# Nanobody mutants against bacterial ZapA

The starting design was a 113-residue nanobody modelled against the bacterial cell division protein ZapA. Its CDR2 lay along a target strand, while CDR1 and CDR3 met a target helix.

Target sequence: MDNSTEALQTESASKEALLTIGDKSYQIASLPEDAQKLVLAIRDCEEQITSSKRRVNYLEIARRSLIQELTSRLPEDR

Starting nanobody: EVQLVESGGGVVQPGGSLRLSCVASRINVGDSTMAWYRQTPGNQRDWLATILTVGIIFYADSVKGRFTVSRDNAKNTVYLQMNSLRPEDTALYYCRDELYEYWGQGTLVTVSS

In silico complex, binder last:
């Protein structure tokens, strides 16, 4: 939890940011209003995807630890 | 653990160009949103540009038209091409991985007349 929020609070996160897709560049503030809403939705999707990937990673680590603990408690073939 | 190593900084005259590199290890640069920041002494880190996993790139107004981000997945490297450099571009430049939120150590760029 940390620094991503601080970057959004000032003019450094200006609506006048440039967007590049393929070979074309657009000044976001000059786009039609519905297109600007789509840009915001894309940014939100990227944030949610990133957060979800972190959660998956934490769960995979936890599952590995639980399997190790289970394995240590299983009887051996003797 | 993720490691990010910036390089390519140096001293350059106003109007000059530099290309910065950010080489990643233990993470694929194509699987994470990657960003460039810079910092001057006594100030917060300023966001410059972000490249999404899908290749869409966002730039801050302060660097649009002068800086270009690119990515080479085979070399696991993100680049910042800096053109038309100005004295106010003098800073320590960092790359950042948004997935795990790692920072590089930074590479110093000095633009002096």
């Amino acid at each position: 939890m940390d620094n991503s929020t601080e970057a959004l609070q000032t003019e450094s996160a200006s609506k006048e940011a440039l967007l590049t897709i393929g070979d074309k560049s657009y000044q976001i503030a000059s786009l039609p209003e519905d297109a600007q809403k789509l840009v915001l939705a894309i940014r939100d999707c990227e944030e949610q995807i990133t957060s979800s990937k972190r959660r998956v990673n934490y769960l995979e680590i936890a599952r590995r630890s639980l399997i190790q603990e289970l394995t240590s408690r299983l009887p051996e073939d003797r | 653990e993720v490691q990010l190593v910036e390089s390519g900084g140096g001293v350059v005259q106003p109007g000059g160009s530099l290309r910065l590199s950010c080489v990643a290890s233990r993470i694929n640069v194509g699987d994470s949103t990657m960003a460039w920041y810079r910092q001057t002494p006594g100030n917060q880190r300023d966001w410059l540009a972000t490249i999404l996993t899908v290749g869409i790139i966002f730039y801050a107004d302060s660097v649009k038209g002068r800086f270009t981000v690119s990515r080479d997945n085979a070399k696991n490297t993100v680049y910042l091409q800096m053109n038309s450099l100005r004295p106010e571009d003098t800073a320590l430049y960092y790359c950042r991985d948004e997935l795990y939120e790692y920072w590089g150590q930074g590479t110093l760029v000095t633009v002096s007349s």

All structures and binding effects here were computed and would need testing by experiment. Numbering runs sequentially along each chain, not by an antibody scheme. Each mutant was made from, and compared with, the baseline: the best design up to that point. Mutations were carried forward only when a mutant became the baseline.

Mutant 1. Ile56→Thr changed a CDR2 residue that packed against target Ile21. The mutant was predicted to bind worse. No reliable pose emerged, but a smaller, more polar side chain probably made a poorer partner for the nonpolar target residue.

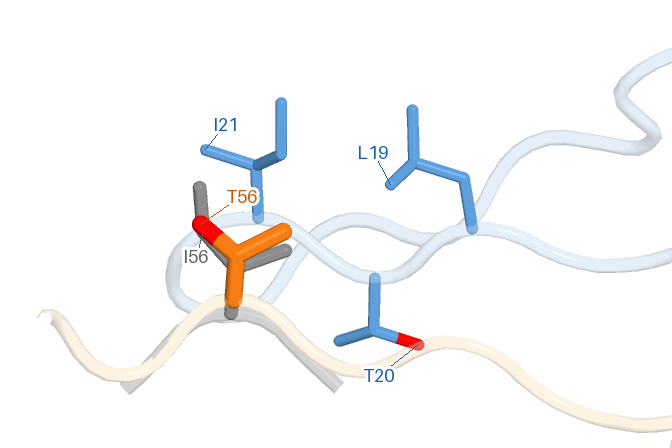
Ile56→Thr near target Leu19, Thr20 and Ile21, with the old side chain gray, the new one orange and target residues blue. The close-ups each come from a single predicted structure, whose polar contacts are dashed; only those that persist from model to model count as bonds in the text.

Mutant 2. Thr53→Ser + Tyr59→Glu + Leu99→Val spanned CDR2 and CDR3. Thr53 had grazed target Glu46, Tyr59 had packed and paired backbones with target Leu18, and Leu99 had rested on target Lys53 while its backbone bonded to target Arg54. The result was a predicted gain and a new baseline. Ser53 made no lasting contact, Glu59 extended the backbone pairing to target Ala17, and Val99 added packing on target Thr50. Either addition could have helped.

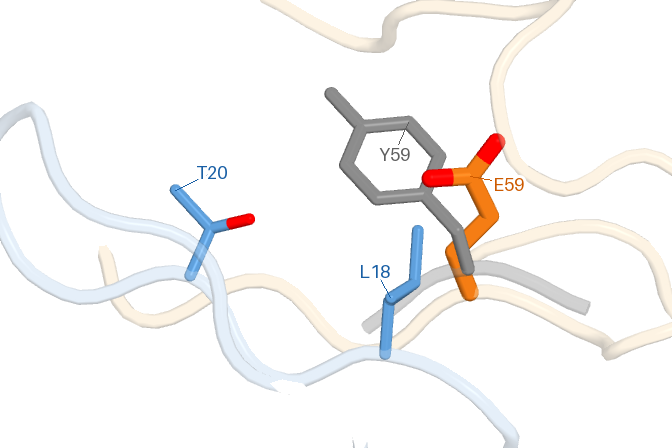
Tyr59→Glu near target Leu18 and Thr20.

Mutant 3. Ile56→Asp + Tyr100→Ser + Glu101→Asp altered the contact with target Ile21 and two in CDR3: Tyr100 lay against target Asn57, and Glu101 packed and formed a salt bridge with target Arg54. Affinity was expected to fall sharply. The complex could not be modelled with confidence. A charge beside target Ile21 was a plausible cause, though not isolated here.

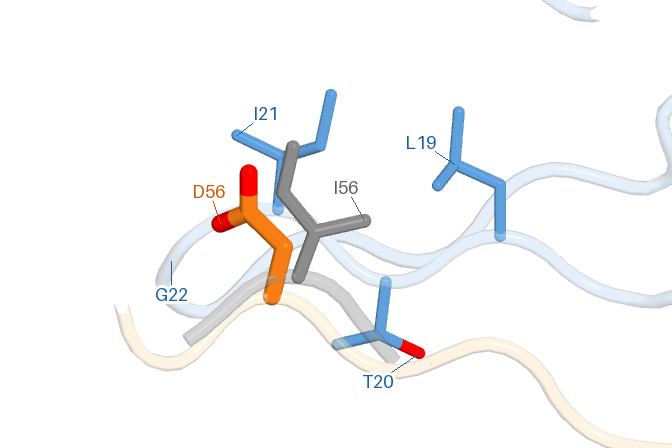
Ile56→Asp beside target residues Leu19 to Gly22.

Mutant 4. Phe58→Leu replaced a CDR2 ring that touched target Glu16, Leu19, Ile28, Val39 and Arg43. The modelled interface deteriorated. Leu58 reached only target Leu19, suggesting that nonpolar character alone was insufficient and that the ring's breadth was needed to span this largely hydrophobic patch.

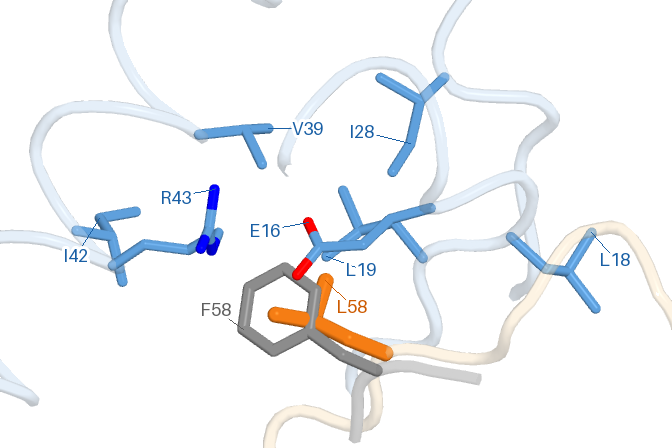
Phe58→Leu among target Leu19, Ile28, Val39 and Arg43.

Mutant 5. Tyr100→Phe + Glu101→Leu removed a hydroxyl from the residue on target Asn57 and the charge that paired with target Arg54. Predicted binding was essentially unchanged. Both new side chains packed against the same partners as before, so the lost salt bridge apparently contributed little, or nonpolar contact made up for it.

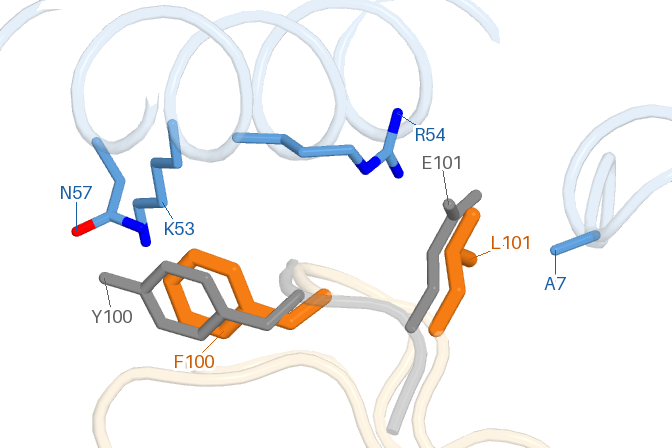
Tyr100→Phe + Glu101→Leu near target Lys53, Arg54 and Asn57.

Mutant 6. Phe58→Thr + Val99→Ser put small polar residues in place of the ring on the hydrophobic patch and the valine on target Thr50 and Lys53. This was predicted to destabilize the complex severely. No dependable pose was found. Both mutations removed nonpolar surface, and their effects could not be separated.

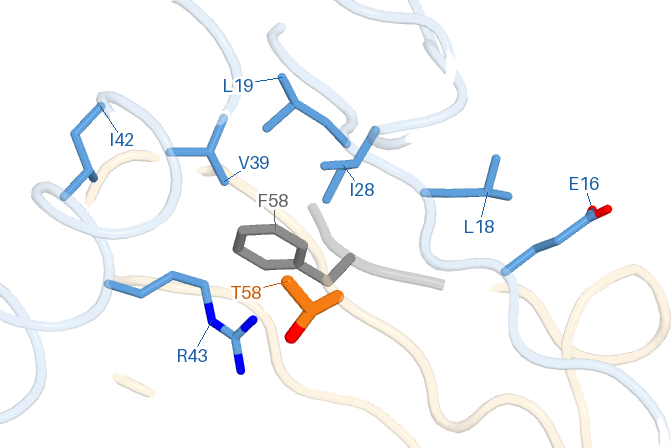
Phe58→Thr facing target Leu19, Ile28, Val39 and Arg43.

Mutant 7. Ile57→Ala + Tyr100→Phe changed a CDR2 residue that paired backbones with target Thr20, along with the ring on target Asn57. A predicted loss followed. The pairing survived and Phe100 also touched target Arg54, but binder Glu59 and Lys64 stopped packing on target Leu18, and binder Glu101 on target Arg54. Since Phe100 had been tolerated in mutant 5, Ala57 was the likelier cause.

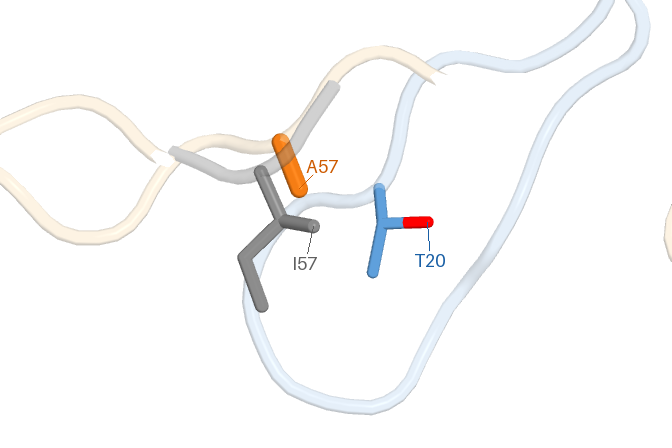
Ile57→Ala opposite target Thr20.

Mutant 8. Ile57→Tyr + Phe58→Leu altered neighbours that held the backbone of target Thr20 and the hydrophobic patch, respectively. The mutant was predicted to bind far worse, and its pose was uncertain. Leu58 alone had done less damage, so the bulky Tyr57 probably added to the loss, at least in this combination.

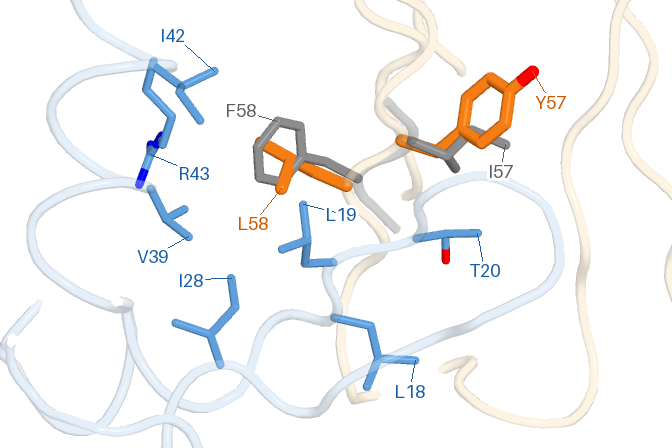
Ile57→Tyr + Phe58→Leu near target Leu19, Thr20, Ile28 and Val39.

Mutant 9. Leu52→Asn + Tyr100→Leu replaced a CDR2 residue lying on target Glu46 and the CDR3 residue on target Asn57. The modelled interface neither improved nor deteriorated appreciably. Asn52 kept its packing and added a hydrogen bond to target Glu46, though binder Thr33 stopped packing there. Leu100 still touched target Asn57, which apparently did not require a ring.

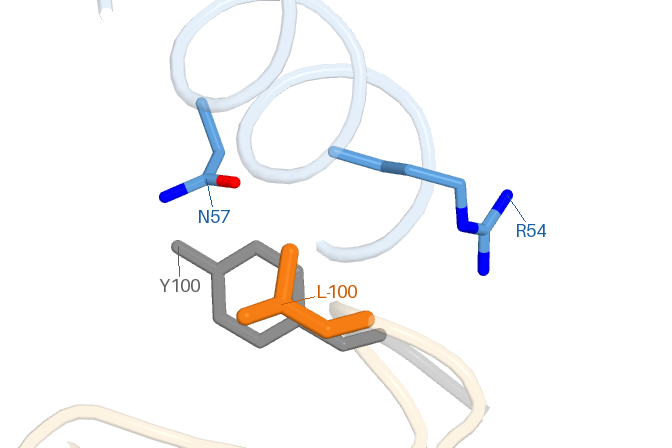
Tyr100→Leu near target Arg54 and Asn57.

Mutant 10. Ile57→Ser shortened the residue whose backbone bonded to target Thr20. It was expected to reduce affinity. The bond remained, so the contacts did not explain the loss. One possibility was that isoleucine favored the extended backbone shape needed for strand pairing more than serine or alanine did.

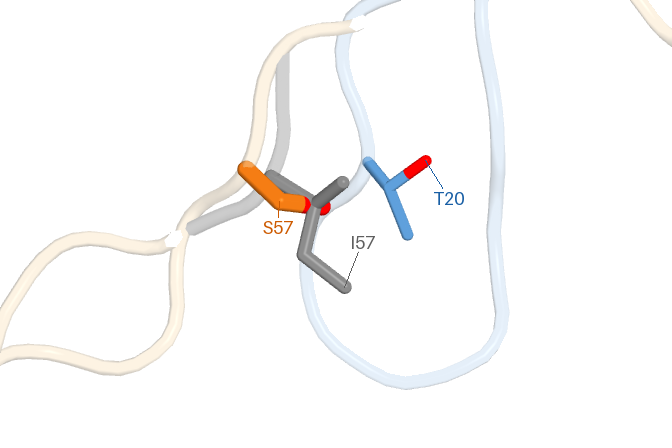
Ile57→Ser opposite target Thr20.

Mutant 11. Phe58→Ile + Val99→His exchanged the ring on the hydrophobic patch and the valine on target Thr50 and Lys53. The pair was predicted to destabilize the complex. The pose shifted, and His99 hydrogen-bonded to target Thr50 and the backbone of target Glu47. Ile58 touched only target Arg43, and the new polar contacts probably could not repay the lost packing.

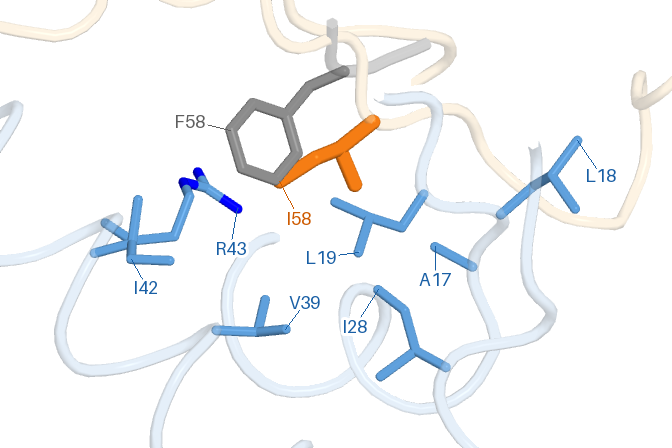
Phe58→Ile among target Leu19, Ile28, Val39 and Arg43.

Mutant 12. Val99→Leu restored the original residue where valine packed on target Thr50 and Lys53. This brought a predicted loss. Leu99 kept the backbone bond to target Arg54 and packed on that residue and Lys53, but missed Thr50. The shorter valine seemed to fit the helix better, and likely supplied part of the gain in mutant 2.

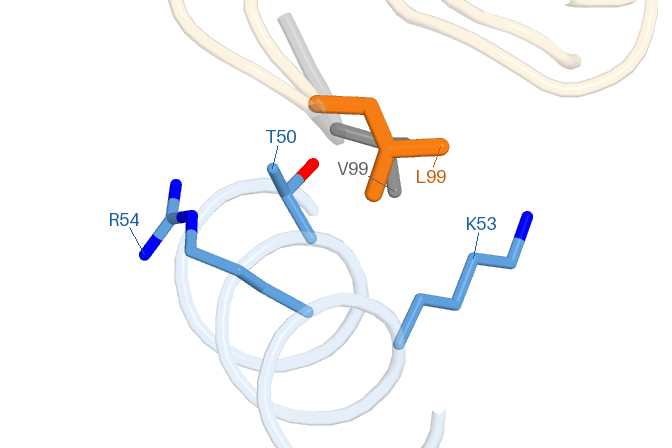
Val99→Leu against target Thr50, Lys53 and Arg54.

Mutant 13. Ile56→Asp, this time alone, changed the residue packed on target Ile21. The predicted loss was large, with no trustworthy pose. This mutation was therefore enough to account for the result of mutant 3. Aspartate fared worse than threonine, consistent with the higher cost of placing a charge against a nonpolar surface.

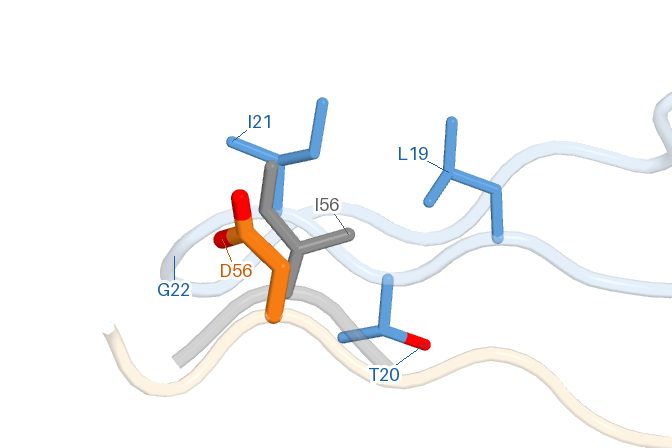
Ile56→Asp near target Leu19, Thr20, Ile21 and Gly22.

Mutant 14. Glu98→Met changed a CDR3 residue whose backbone hydrogen-bonded to target Arg54. Expected affinity stayed about level. Met98 made the same bond, as might be anticipated for a contact that did not use the side chain.

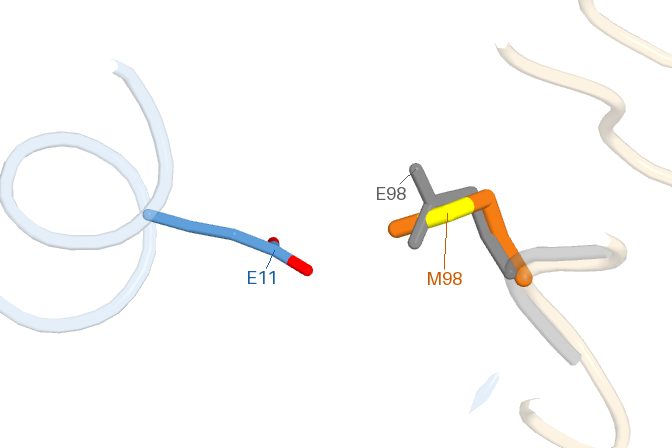
Glu98→Met with target Glu11.

Mutant 15. Tyr100→Asp + Glu101→Gln moved a negative charge one place along CDR3, where Tyr100 had touched target Asn57 and Glu101 had paired with target Arg54. The modelled interface improved, and this became the baseline. In a shifted pose, Asp100 formed a salt bridge with target Arg54 and a hydrogen bond with target Tyr58, while Gln101 had no stable partner. Binder Asp31 gained a salt bridge to target Lys53, and binder Glu98 lost its backbone bond. The charge seemed better placed at position 100, although neither mutation was tested alone.

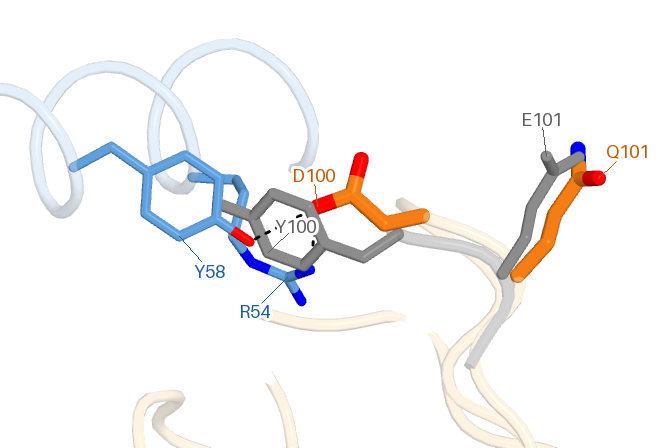
Tyr100→Asp + Glu101→Gln near target Arg54 and Tyr58, with the old binder laid onto the new pose.

Mutant 16. Ile57→Lys lengthened the residue paired through its backbone with target Thr20. It was expected to enhance affinity and was adopted as the baseline. Lys57 kept the bond and also packed on target Thr20. No salt bridge appeared, so the benefit probably came from its long, flexible hydrocarbon stem. Elsewhere, binder Trp47 gained contact with target Ser12, and binder Glu59 stopped packing on target Leu18.

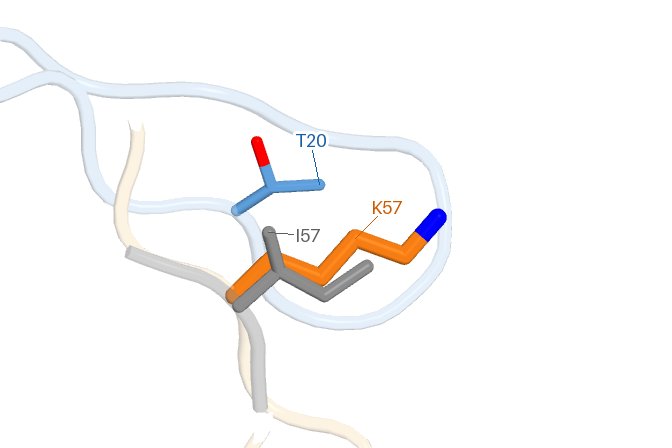
Ile57→Lys opposite target Thr20.

Mutant 17. Lys57→Glu + Phe58→Glu + Glu98→His changed the lysine on target Thr20, the ring on the hydrophobic patch and a residue that by then had no persistent contact. The complex was predicted to be greatly destabilized. No convincing pose remained. A carboxylate facing target Leu19, Ile28 and Val39 was the most obvious liability, but the other mutations may have contributed.

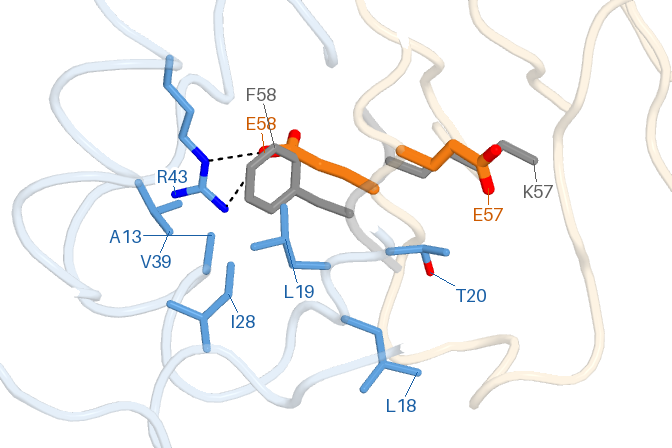
Lys57→Glu + Phe58→Glu near target Leu19, Thr20, Ile28, Val39 and Arg43.

Mutant 18. Glu59→Tyr + Asp100→Phe replaced the residue pairing backbones with target Leu18 and the aspartate holding target Arg54 and Tyr58. Predicted binding was much worse. The pose moved, with Tyr59 bonding to the backbones of target Ala17 and Leu18, and Phe100 packing on target Arg54 and Asn57. The salt bridges from binder positions 31 and 100 disappeared, which probably outweighed the added contacts.

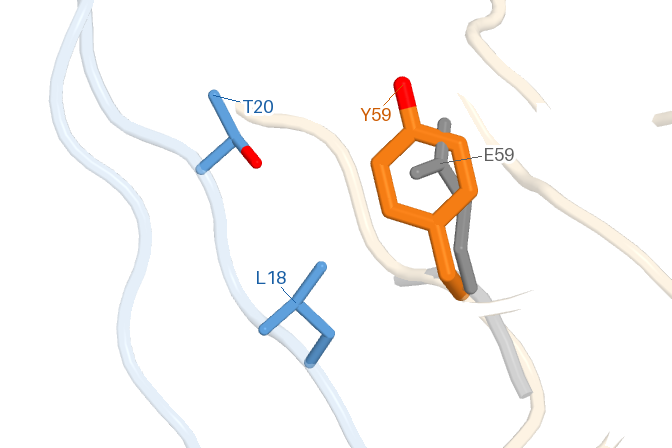
Glu59→Tyr near target Leu18 and Thr20.

The best design overall was mutant 16, carrying Thr53→Ser + Ile57→Lys + Tyr59→Glu + Leu99→Val + Tyr100→Asp + Glu101→Gln. It showed a large predicted gain over the start, with moderate confidence in the modelled interface.

Final nanobody: EVQLVESGGGVVQPGGSLRLSCVASRINVGDSTMAWYRQTPGNQRDWLATILSVGIKFEADSVKGRFTVSRDNAKNTVYLQMNSLRPEDTALYYCRDEVDQYWGQGTLVTVSS

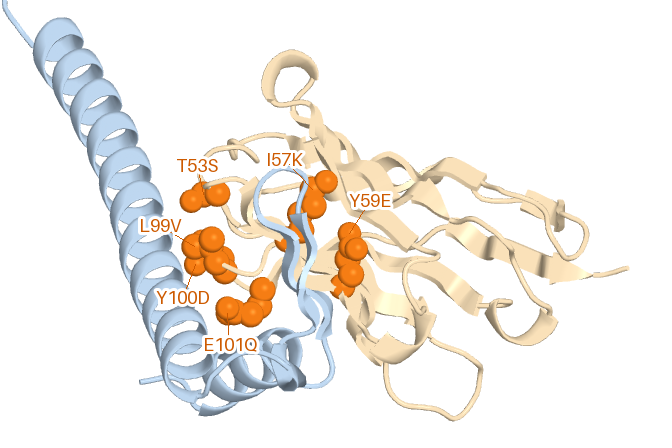
The whole final complex, with the target pale blue, the binder pale orange and side chains that differ from the start as orange spheres.

Along ZapA's strand, the predictions favored backbone pairing from binder positions 57 and 59, supported by nonpolar packing: isoleucine at 56 against target Ile21, and phenylalanine at 58 across target Leu19, Ile28, Val39 and Arg43. Lysine did best at 57, lying on target Thr20. On the helix, they favored a compact valine at binder position 99 against target Thr50, and aspartates at 31 and 100 facing target Lys53 and Arg54, although 31 was never varied and Asp100 arrived together with Gln101. Binder positions 52, 98 and 101 appeared more tolerant. The changes to avoid, on these predictions, were polar or charged residues at 56, loss of the ring at 58, small side chains at 57, leucine at 99 and, probably, removal of the negative charge at 100.